User: The target is a bacteriocin ABC transporter ATP-binding protein from Bacillota.

Target sequence: MIEIKNITKAYDENVIFQNYNLKIKKGSMNAIVGKSGSGKTTLLNIMGLLEDSDQGDVYIAGKPVAFQSQDAVFALRYQISYLFQNFALIESMNIIDNLMIALEYKDLKKKEKIQCIKEALKQVGLEGIEKRKVYTLSGGQQQRVALARVIIKDAPIILCDEPTGSLDKDNTQDIINILKEMKQQDKTVIIVTHDQSIAQQCDRVIQL

Starting minibinder: DEFEKFKKKAEKLLKELLEDYSSENLSRDELRQMALNLLNHMDLDGVESGEIYREIVALVDEVVEEEMRERRRRQ

Modelled complex:
């Protein structure tokens, strides 16, 4: 699903990767672990087309994808969804309005878009509170809204950067269980984390 | 022109997002990642431009820099 070939990346004199190779299997759940400064987030950003490498190639679904190319636009539009520790939710808006941004141009009636939102919220355990303002929600509830947004986008690749880093243990496990359900639906999940209990629940652990 | 309408809406949403986190003292890189996260989930169906990626990244960088300037003035 994702392949990194001969990636080299340095920041000034600090070499993060040199001729690094990685292949992510379709439908797998993967953890990337390592010390602070080991390049976990850099690797995720390169795979997610958020950051260029100094050398090497990125492949998405078997196709080479150049940074800032039309193929990168296609991948970011249809193939990649982010789930980050930051929720990127507009706190002054309610849940429906936050999630509607993912459906803006869909050829659906407004009532149908709202039903799609309610179904995604049901999948993340937030049924019935869709009209609440985001600032009234706990951190765990906000991350579930962000996860509902991932569900609505329905991209085959989910890139997670410390997706539970601000959450307690119970909320952490709930988010991971939902990601496992998505992986069982043939989604490819990649999680940068420092939490070994999360890494142990993945199909593969990539140590940097 | 659908792209220009998208850009105006995206700019408004990004500014609202970053204002909501203005008390959080996030770094420039953290603000940029948050902005890109929001934009990754905005629906782009039917929005066409030959330079759409470059223009989106430029929009993100512009909004982030404005927020950083606003934080310096508040200090």
């Amino acid at each position: 699903m994702i392949e990194i070939k001969n990636i080299t990346k340095a920041y000034d004199e600090n070499v993060i990767f040199q001729n690094y190779n990685l292949k992510i299997k379709k439908g797998s759940m993967n953890a990337i672990v390592g010390k602070s400064g080991s390049g976990k987030t850099t690797l995720l950003n390169i795979m997610g087309l958020l950051e260029d490498s100094d050398q090497g190639d990125v492949y998405i679904a078997g196709k080479p994808v150049a940074f800032q190319s039309q193929d990168a636009v296609f991948a970011l539009r249809y193939q990649i969804s982010y789930l980050f520790q930051n929720f990127a939710l507009i706190e002054s808006m309610n849940i429906i309005d936050n999630l509607m941004i993912a459906l803006e141009y869909k050829d659906l009636k407004k009532k149908e878009k709202i039903q799609c939102i309610k179904e995604a919220l049901k999948q993340v355990g937030l049924e019935g509170i869709e009209k609440r303002k985001v600032y009234t929600l706990s951190g765990g509830q906000q991350q579930r809204v962000a996860l509902a947004r991932v569900i609505i986008k329905d991209a085959p690749i989910i890139l997670c950067d410390e997706p539970t880093g601000s959450l307690d243990k119970d909320n952490t496990q709930d988010i991971i269980n939902i990601l496992k359900e998505m992986k069982q639906q043939d989604k490819t999940v990649i999680i940068v984390t420092h939490d070994q209990s999360i890494a142990q629940q993945c199909d593969r652990v990539i140590q940097l | 022109d659908e792209f220009e309408k998208f850009k105006k809406k995206a700019e408004k949403l990004l500014k609202e997002l970053l204002e909501d986190y203005s008390s959080e003292n996030l770094s420039r890189d953290e603000l940029r990642q948050m902005a890109l996260n929001l934009l990754n989930h905005m629906d782009l169906d039917g929005v066409e431009s030959g330079e759409i990626y470059r223009e989106i990244v430029a929009l993100v960088d512009e909004v982030v820099e404005e927020e950083m300037r606003e934080r310096r003035r508040r200090q």

All structures and outcomes here are computed predictions, not laboratory measurements.

What does His41Leu/Tyr53Glu do to predicted affinity? The binder's His41 hydrogen-bonds to the target's Ser81 and Tyr82 backbone and lies against Arg149 and Lys153. Its Tyr53 rests on target Gln68, Val73 and Leu76.

Reply: It lowers predicted affinity sharply, so the starting design remains the running best. The variant cannot be placed reliably on the target. Leucine cannot make histidine's side-chain hydrogen bonds, and glutamate brings charge to a largely hydrophobic patch. Either could be responsible.

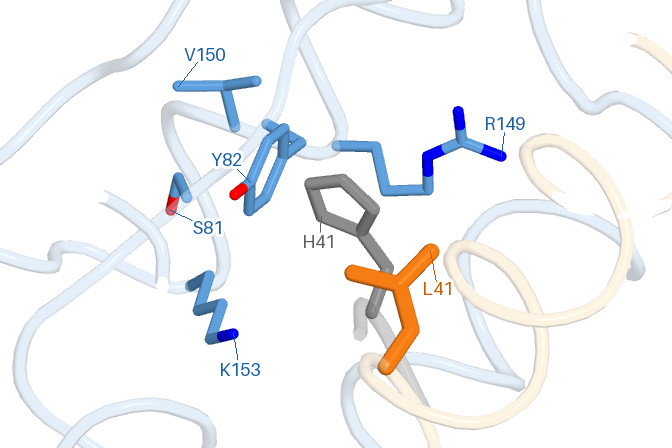
His41Leu beside target Ser81, Tyr82, Arg149 and Lys153, with the old side chain gray, the new one orange and target residues blue. The close-ups each come from a single predicted structure, whose polar contacts are dashed; the text follows the consensus of the predictions, so the two can differ.

User: How should Tyr21Arg/Gln33Ser rank against the running best? Binder Tyr21 only grazes the target around Phe87 and Glu91, while Gln33 leans on target Phe84 and hydrogen-bonds to Asn86.

Reply: Above it in predicted binding, so both edits are carried forward. Ser33 keeps the Asn86 bond with a shorter side chain, and Arg21 brushes Glu91. Charge attraction there may help, but neither edit can be credited separately.

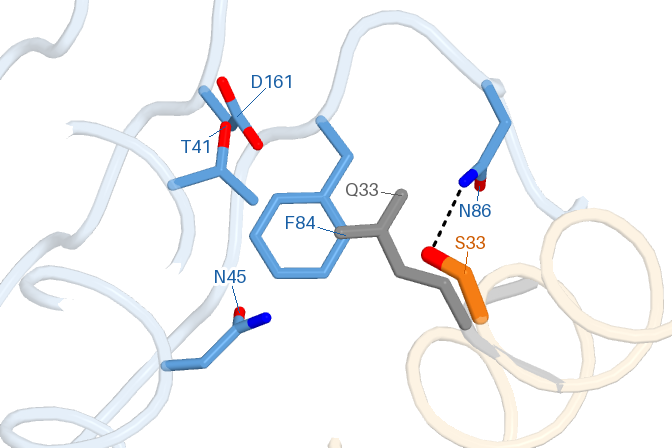
Gln33Ser with target Phe84 and Asn86.

User: Does Met34Leu/Asn37Gly/Asn40Gln improve predicted affinity? Binder Met34 contacts target Asn86 and Ala88. Asn37 sits against Phe84 and Ala88 and hydrogen-bonds to Asn86, while Asn40 bonds to the target backbone at Leu76, Ile80 and Tyr82.

Reply: No, predicted affinity is far poorer. Leu34 and Gln40 keep their predecessors' contacts, but Gly37 loses the bonds to Asn86, and the binder's Ser33 and His41 also lose hydrogen bonds. Glycine, which has no side chain and tends to loosen helices, is the likeliest culprit.

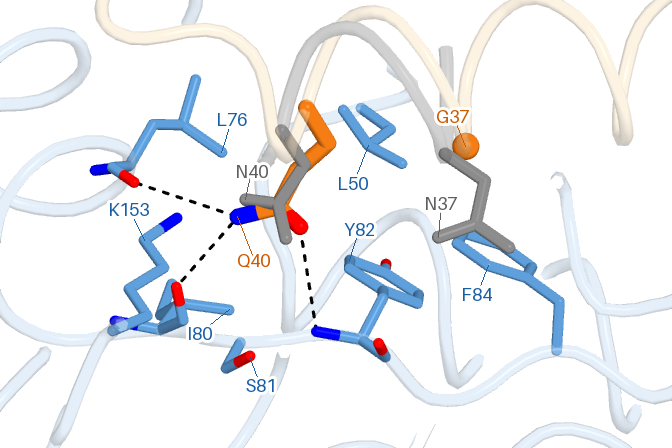
Asn40Gln and Asn37Gly near target Leu76, Ile80, Tyr82 and Phe84.

User: What about Met34Gly/Asp43Glu/Asp45Trp? Binder Met34 lies against target Asn86 and Ala88. In the binder's loop, Asp43 hydrogen-bonds to the target backbone at Ile101, Tyr105 and Lys106, and Asp45 forms a salt bridge with Arg77.

Reply: Predicted affinity falls steeply, and no dependable binding arrangement emerges. Glycine removes a packing side chain, glutamate may overreach the backbone partners, and tryptophan cannot form the salt bridge. Their shares of the loss are unknown.

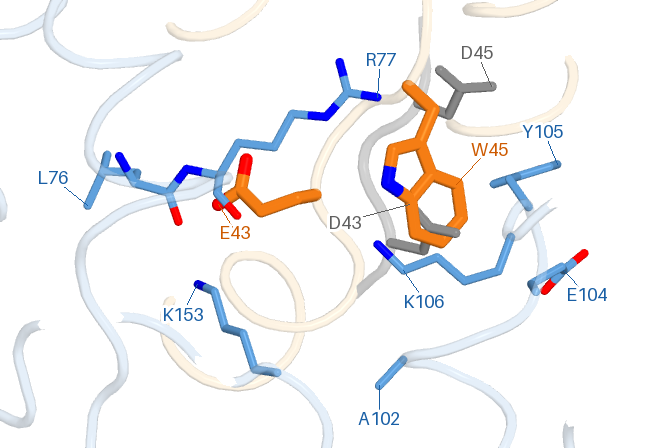
Asp43Glu and Asp45Trp near target Arg77, Tyr105 and Lys106, with the variant laid onto the earlier design's pose.

User: Where does Met34Leu alone rank, changing only that binder helix contact with target Asn86 and Ala88?

Reply: Below the running best in predicted binding. Leucine touches the same residues, so the contacts do not explain the drop. Methionine's flexible, unbranched chain may simply fit this surface better.

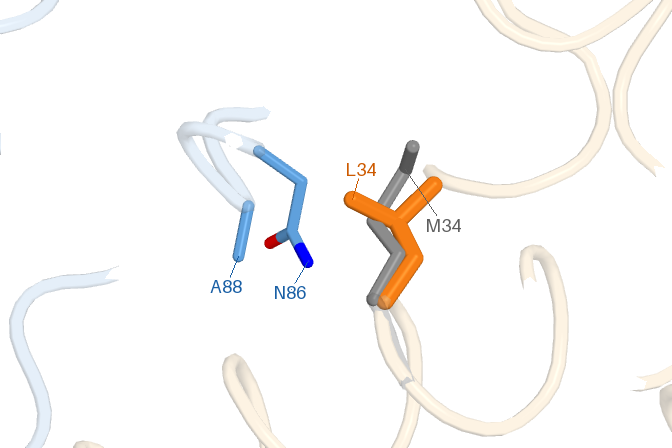
Met34Leu against target Asn86 and Ala88.

User: Is Leu38Trp/His41Thr/Glu48Met predicted to bind better? Binder Leu38 lightly touches target Ala88, Ile90, Ile101 and Arg149. His41 bonds to Ser81 and Tyr82, and Glu48 skims Gln70, Val73 and Arg77.

Reply: No, it is predicted to bind much more weakly. Trp38 presses against target Ala88 and Ile101, and Met48 against Val73, but Thr41 loses histidine's hydrogen bonds. The binder's Asp20 and Ser33 lose bonds too. The large indole may shift the helix, adding local contact at the expense of the wider fit.

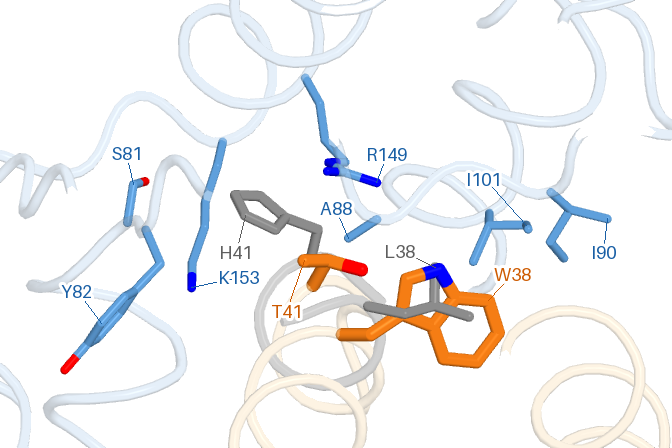
His41Thr and Leu38Trp among target Tyr82, Ala88, Ile101 and Arg149.

User: What does His41Ser do, replacing the binder ring that bonds to target Ser81 and Tyr82 and lies against Arg149?

Reply: It lowers predicted affinity. Serine hydrogen-bonds to Arg149 but no longer engages Ser81 or Tyr82. In this design, the new bond apparently does not make up for what the ring supplied.

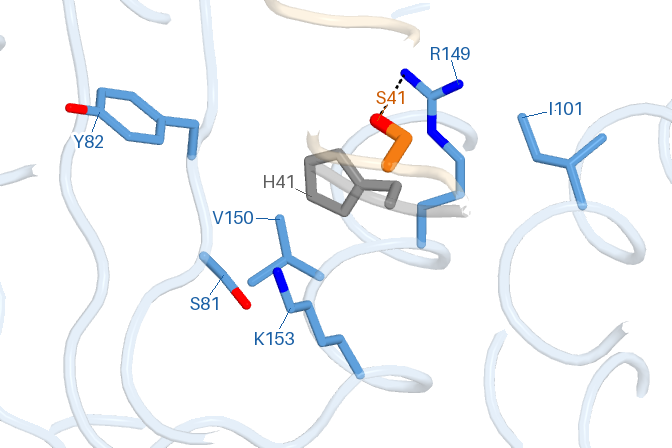
His41Ser near target Ser81, Tyr82 and Arg149.

User: How does Leu36Gln rank? Binder Leu36, on the second helix, rests against target Leu50.

Reply: Level with the running best in predicted binding, so it is not kept. Glutamine still reaches Leu50, suggesting that this contact does not require a strongly hydrophobic side chain.

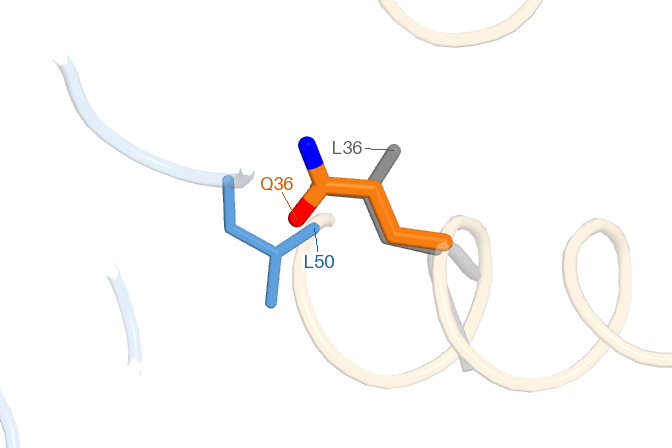
Leu36Gln beside target Leu50.

User: Does Met34Leu/Asn37Gly give better predicted affinity? Both binder residues contact target Ala88 and Asn86, with Asn37 supplying hydrogen bonds and also touching Phe84.

Reply: No, far poorer predicted affinity. Leu34 keeps its contacts, but Gly37 only brushes Phe84, and the binder's Ser33 and His41 again lose hydrogen bonds. The drop exceeds that of Met34Leu alone, implicating Asn37Gly: asparagine probably anchors this stretch of helix. It also shows that Asn40Gln is not needed for a large loss.

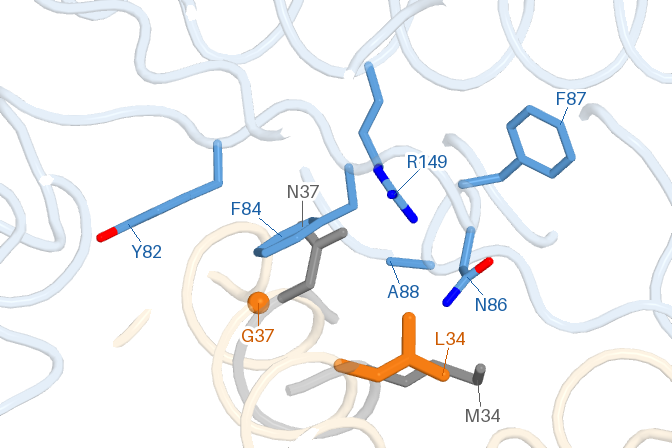
Asn37Gly and Met34Leu near target Phe84, Asn86 and Ala88.

User: What is the effect of Leu13Val/Leu36Phe/Glu48Arg? Binder Leu13 contacts target Ile90 and Ile101, Leu36 meets Leu50, and Glu48 sits loosely near Arg77.

Reply: Predicted affinity drops a long way. Val13 keeps Ile90 but loses Ile101, Phe36 still meets Leu50, and Arg48 puts positive charge near Arg77. Reduced hydrophobic reach, valine's weaker helix preference and charge repulsion are all plausible contributors.

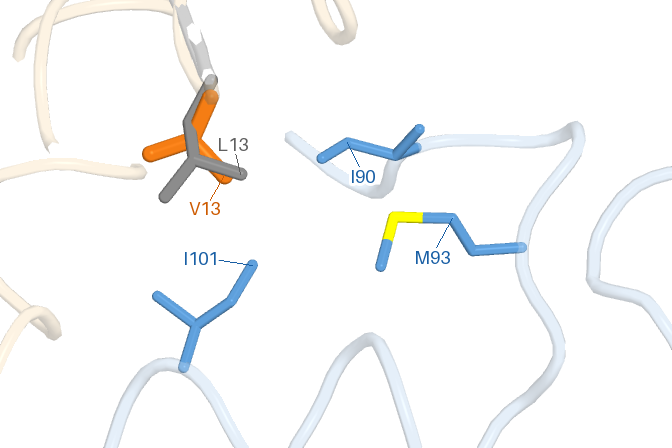
Leu13Val with target Ile90, Met93 and Ile101.

User: Where would Phe6Tyr/Leu38Tyr rank? Binder Phe6 grazes target Tyr105, and Leu38 has slight contact with Ala88, Ile90, Ile101 and Arg149.

Reply: Far below the running best in predicted binding, with no trustworthy placement on the target. Both variants with an aromatic at binder position 38 fare badly, which suggests limited room, though each carries other edits.

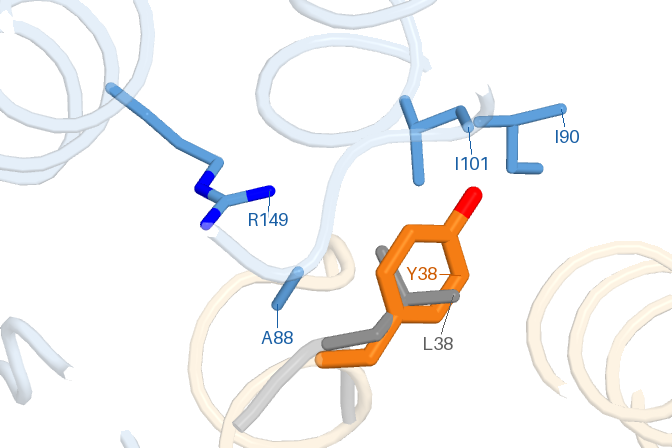
Leu38Tyr amid target Ala88, Ile90, Ile101 and Arg149.

User: Does Glu16Arg/Glu24Arg improve on the running best? Binder Glu16 just reaches target Ile90 and Met93, and Glu24 has no consistent target contact.

Reply: No, predicted affinity is about equal, and the edits are not kept. Arg16 lays its long chain against Ile90 and Met93 and hydrogen-bonds to Ser92, while Arg24 finds no lasting partner. The contacts leave the lack of gain unexplained.

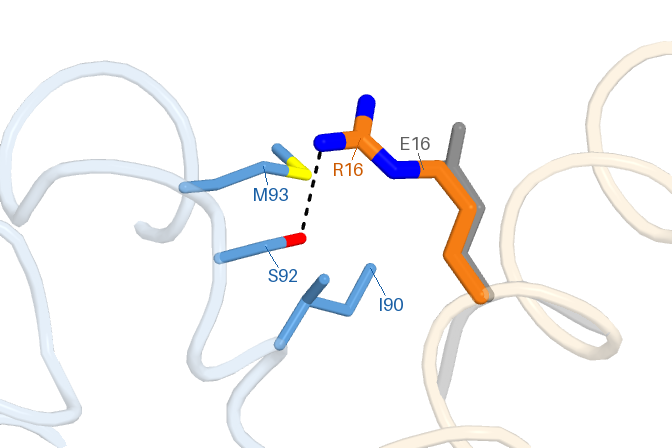
Glu16Arg beside target Ile90, Ser92 and Met93.

User: What does Glu16Met/Leu17Trp/Val47Ala do? Binder Glu16 skims target Ile90 and Met93, Leu17 nestles against Ala88, Leu89 and Ile90, and Val47 lightly touches Val73 and Arg77.

Reply: It greatly lowers predicted affinity, leaving the binder's position uncertain. Tryptophan may be too bulky where leucine already fits closely, although the other edits could contribute.

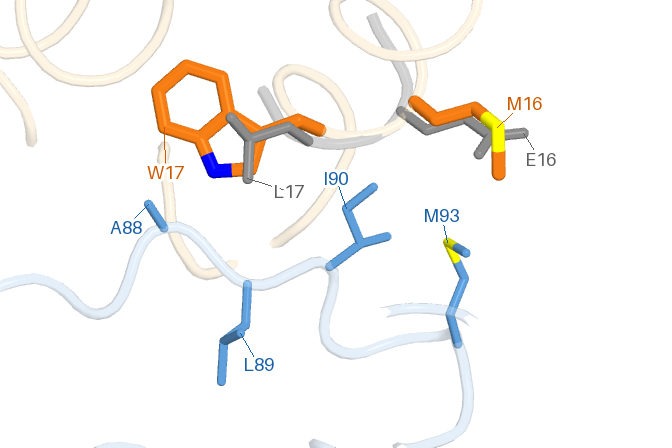
Leu17Trp and Glu16Met near target Ala88, Leu89, Ile90 and Met93.

User: How should Glu16Arg/His41Ser/Asp45Glu rank? Binder Glu16 is at the edge of target Ile90 and Met93, His41 bonds to Ser81 and Tyr82, and Asp45 pairs with Arg77 and touches Tyr105.

Reply: Above the running best in predicted binding, so all three edits are carried forward. Arg16 covers Ile90 and Met93 and bonds to both the side chain and backbone of Ser92. Ser41 bonds to Arg149, and Glu45 preserves aspartate's contacts. The binder's Leu13 shifts from Ile101 to Met93, and its Leu38 settles against Ile90.

His41Ser loses ground alone, and Glu16Arg brings no gain alongside Glu24Arg. The combination may allow a slightly different seating, but Asp45Glu is not isolated, so the credit cannot be divided.

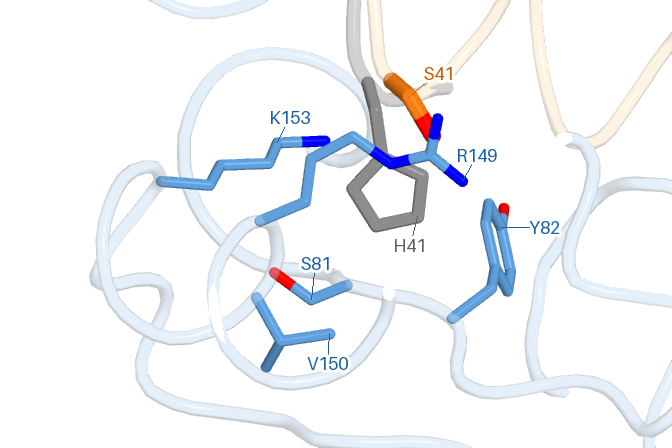
His41Ser with target Ser81, Tyr82 and Arg149.

User: Does Leu17Arg/Leu36Pro give better predicted affinity? Binder Leu17 sits against target Ala88, Leu89 and Ile90, while Leu36 now has no stable target contact.

Reply: No, predicted affinity is much poorer, and no reliable complex emerges. Arginine brings charge into a hydrophobic contact, and proline can disrupt the second helix even without touching the target. Either might be enough.

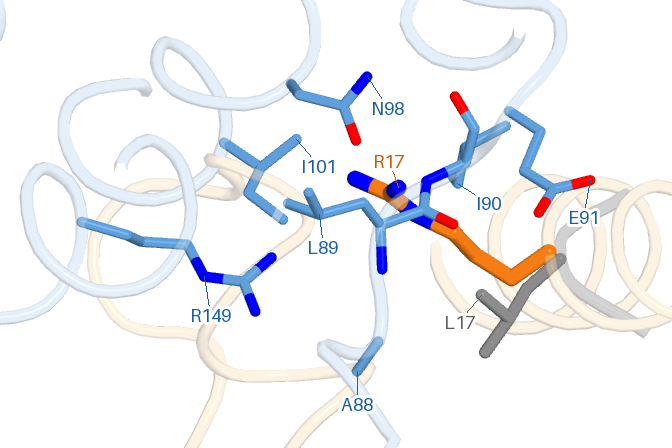
Leu17Arg near target Ala88, Leu89 and Ile90, with the variant laid onto the earlier design's pose.

User: What does Gly46Pro do? Gly46 lies in the binder's loop after the second helix and makes no persistent target contact.

Reply: It raises predicted affinity, and the edit is kept. Pro46 rests against target Tyr105. Proline rings often stack well with aromatics, and replacing flexible glycine may also hold the loop in its binding shape.

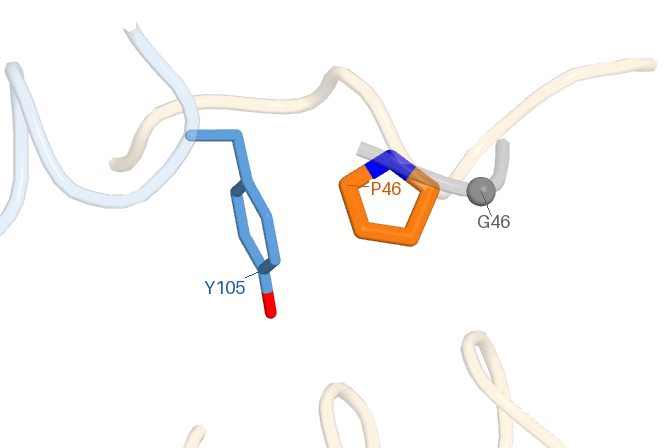
Gly46Pro beside target Tyr105.

User: Which design is best overall, and what does this target want from a binder?

Reply: The best carries Glu16Arg/Tyr21Arg/Gln33Ser/His41Ser/Asp45Glu/Gly46Pro and is predicted to bind far better than the start, with a confidently modelled interface.

Final sequence: DEFEKFKKKAEKLLKRLLEDRSSENLSRDELRSMALNLLNSMDLEPVESGEIYREIVALVDEVVEEEMRERRRRQ

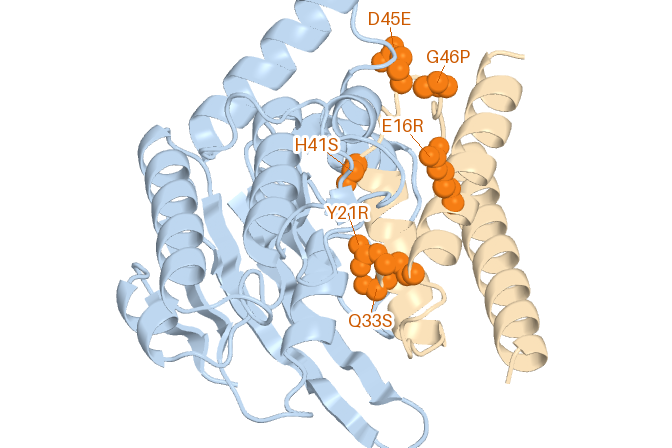
The whole final complex, with the target pale blue, the binder pale orange and side chains that differ from the start as orange spheres.

On the binder's first helix, the predictions favor leucines at 13 and 17 against the target's hydrophobic stretch from Ala88 to Met93. Polar partners surround them: Arg16 and Asp20 bond to target Ser92, Arg21 pairs with Glu91, and Lys9 with Glu104.

On the second helix, they favor Asn37 and Ser33 for hydrogen bonds to target Asn86, methionine over leucine at 34, and a moderate-sized Leu38 against Ile90 and Ile101. Asn40 stays against target Tyr82. Position 41 appears to need a hydrogen-bonding side chain, with serine favored only in combination with other edits.

In the loop, they favor keeping Asp43 bonded to the target backbone, an acidic residue at 45 near Arg77, and proline at 46 against Tyr105. Beyond it, Tyr53 covers target Val73 and Leu76.

The predictions argue against glycine at 37 and, less certainly because those edits come in groups, against bulk or charge at 17, aromatics at 38, a shorter side chain at 13, and glycine or proline within the second helix.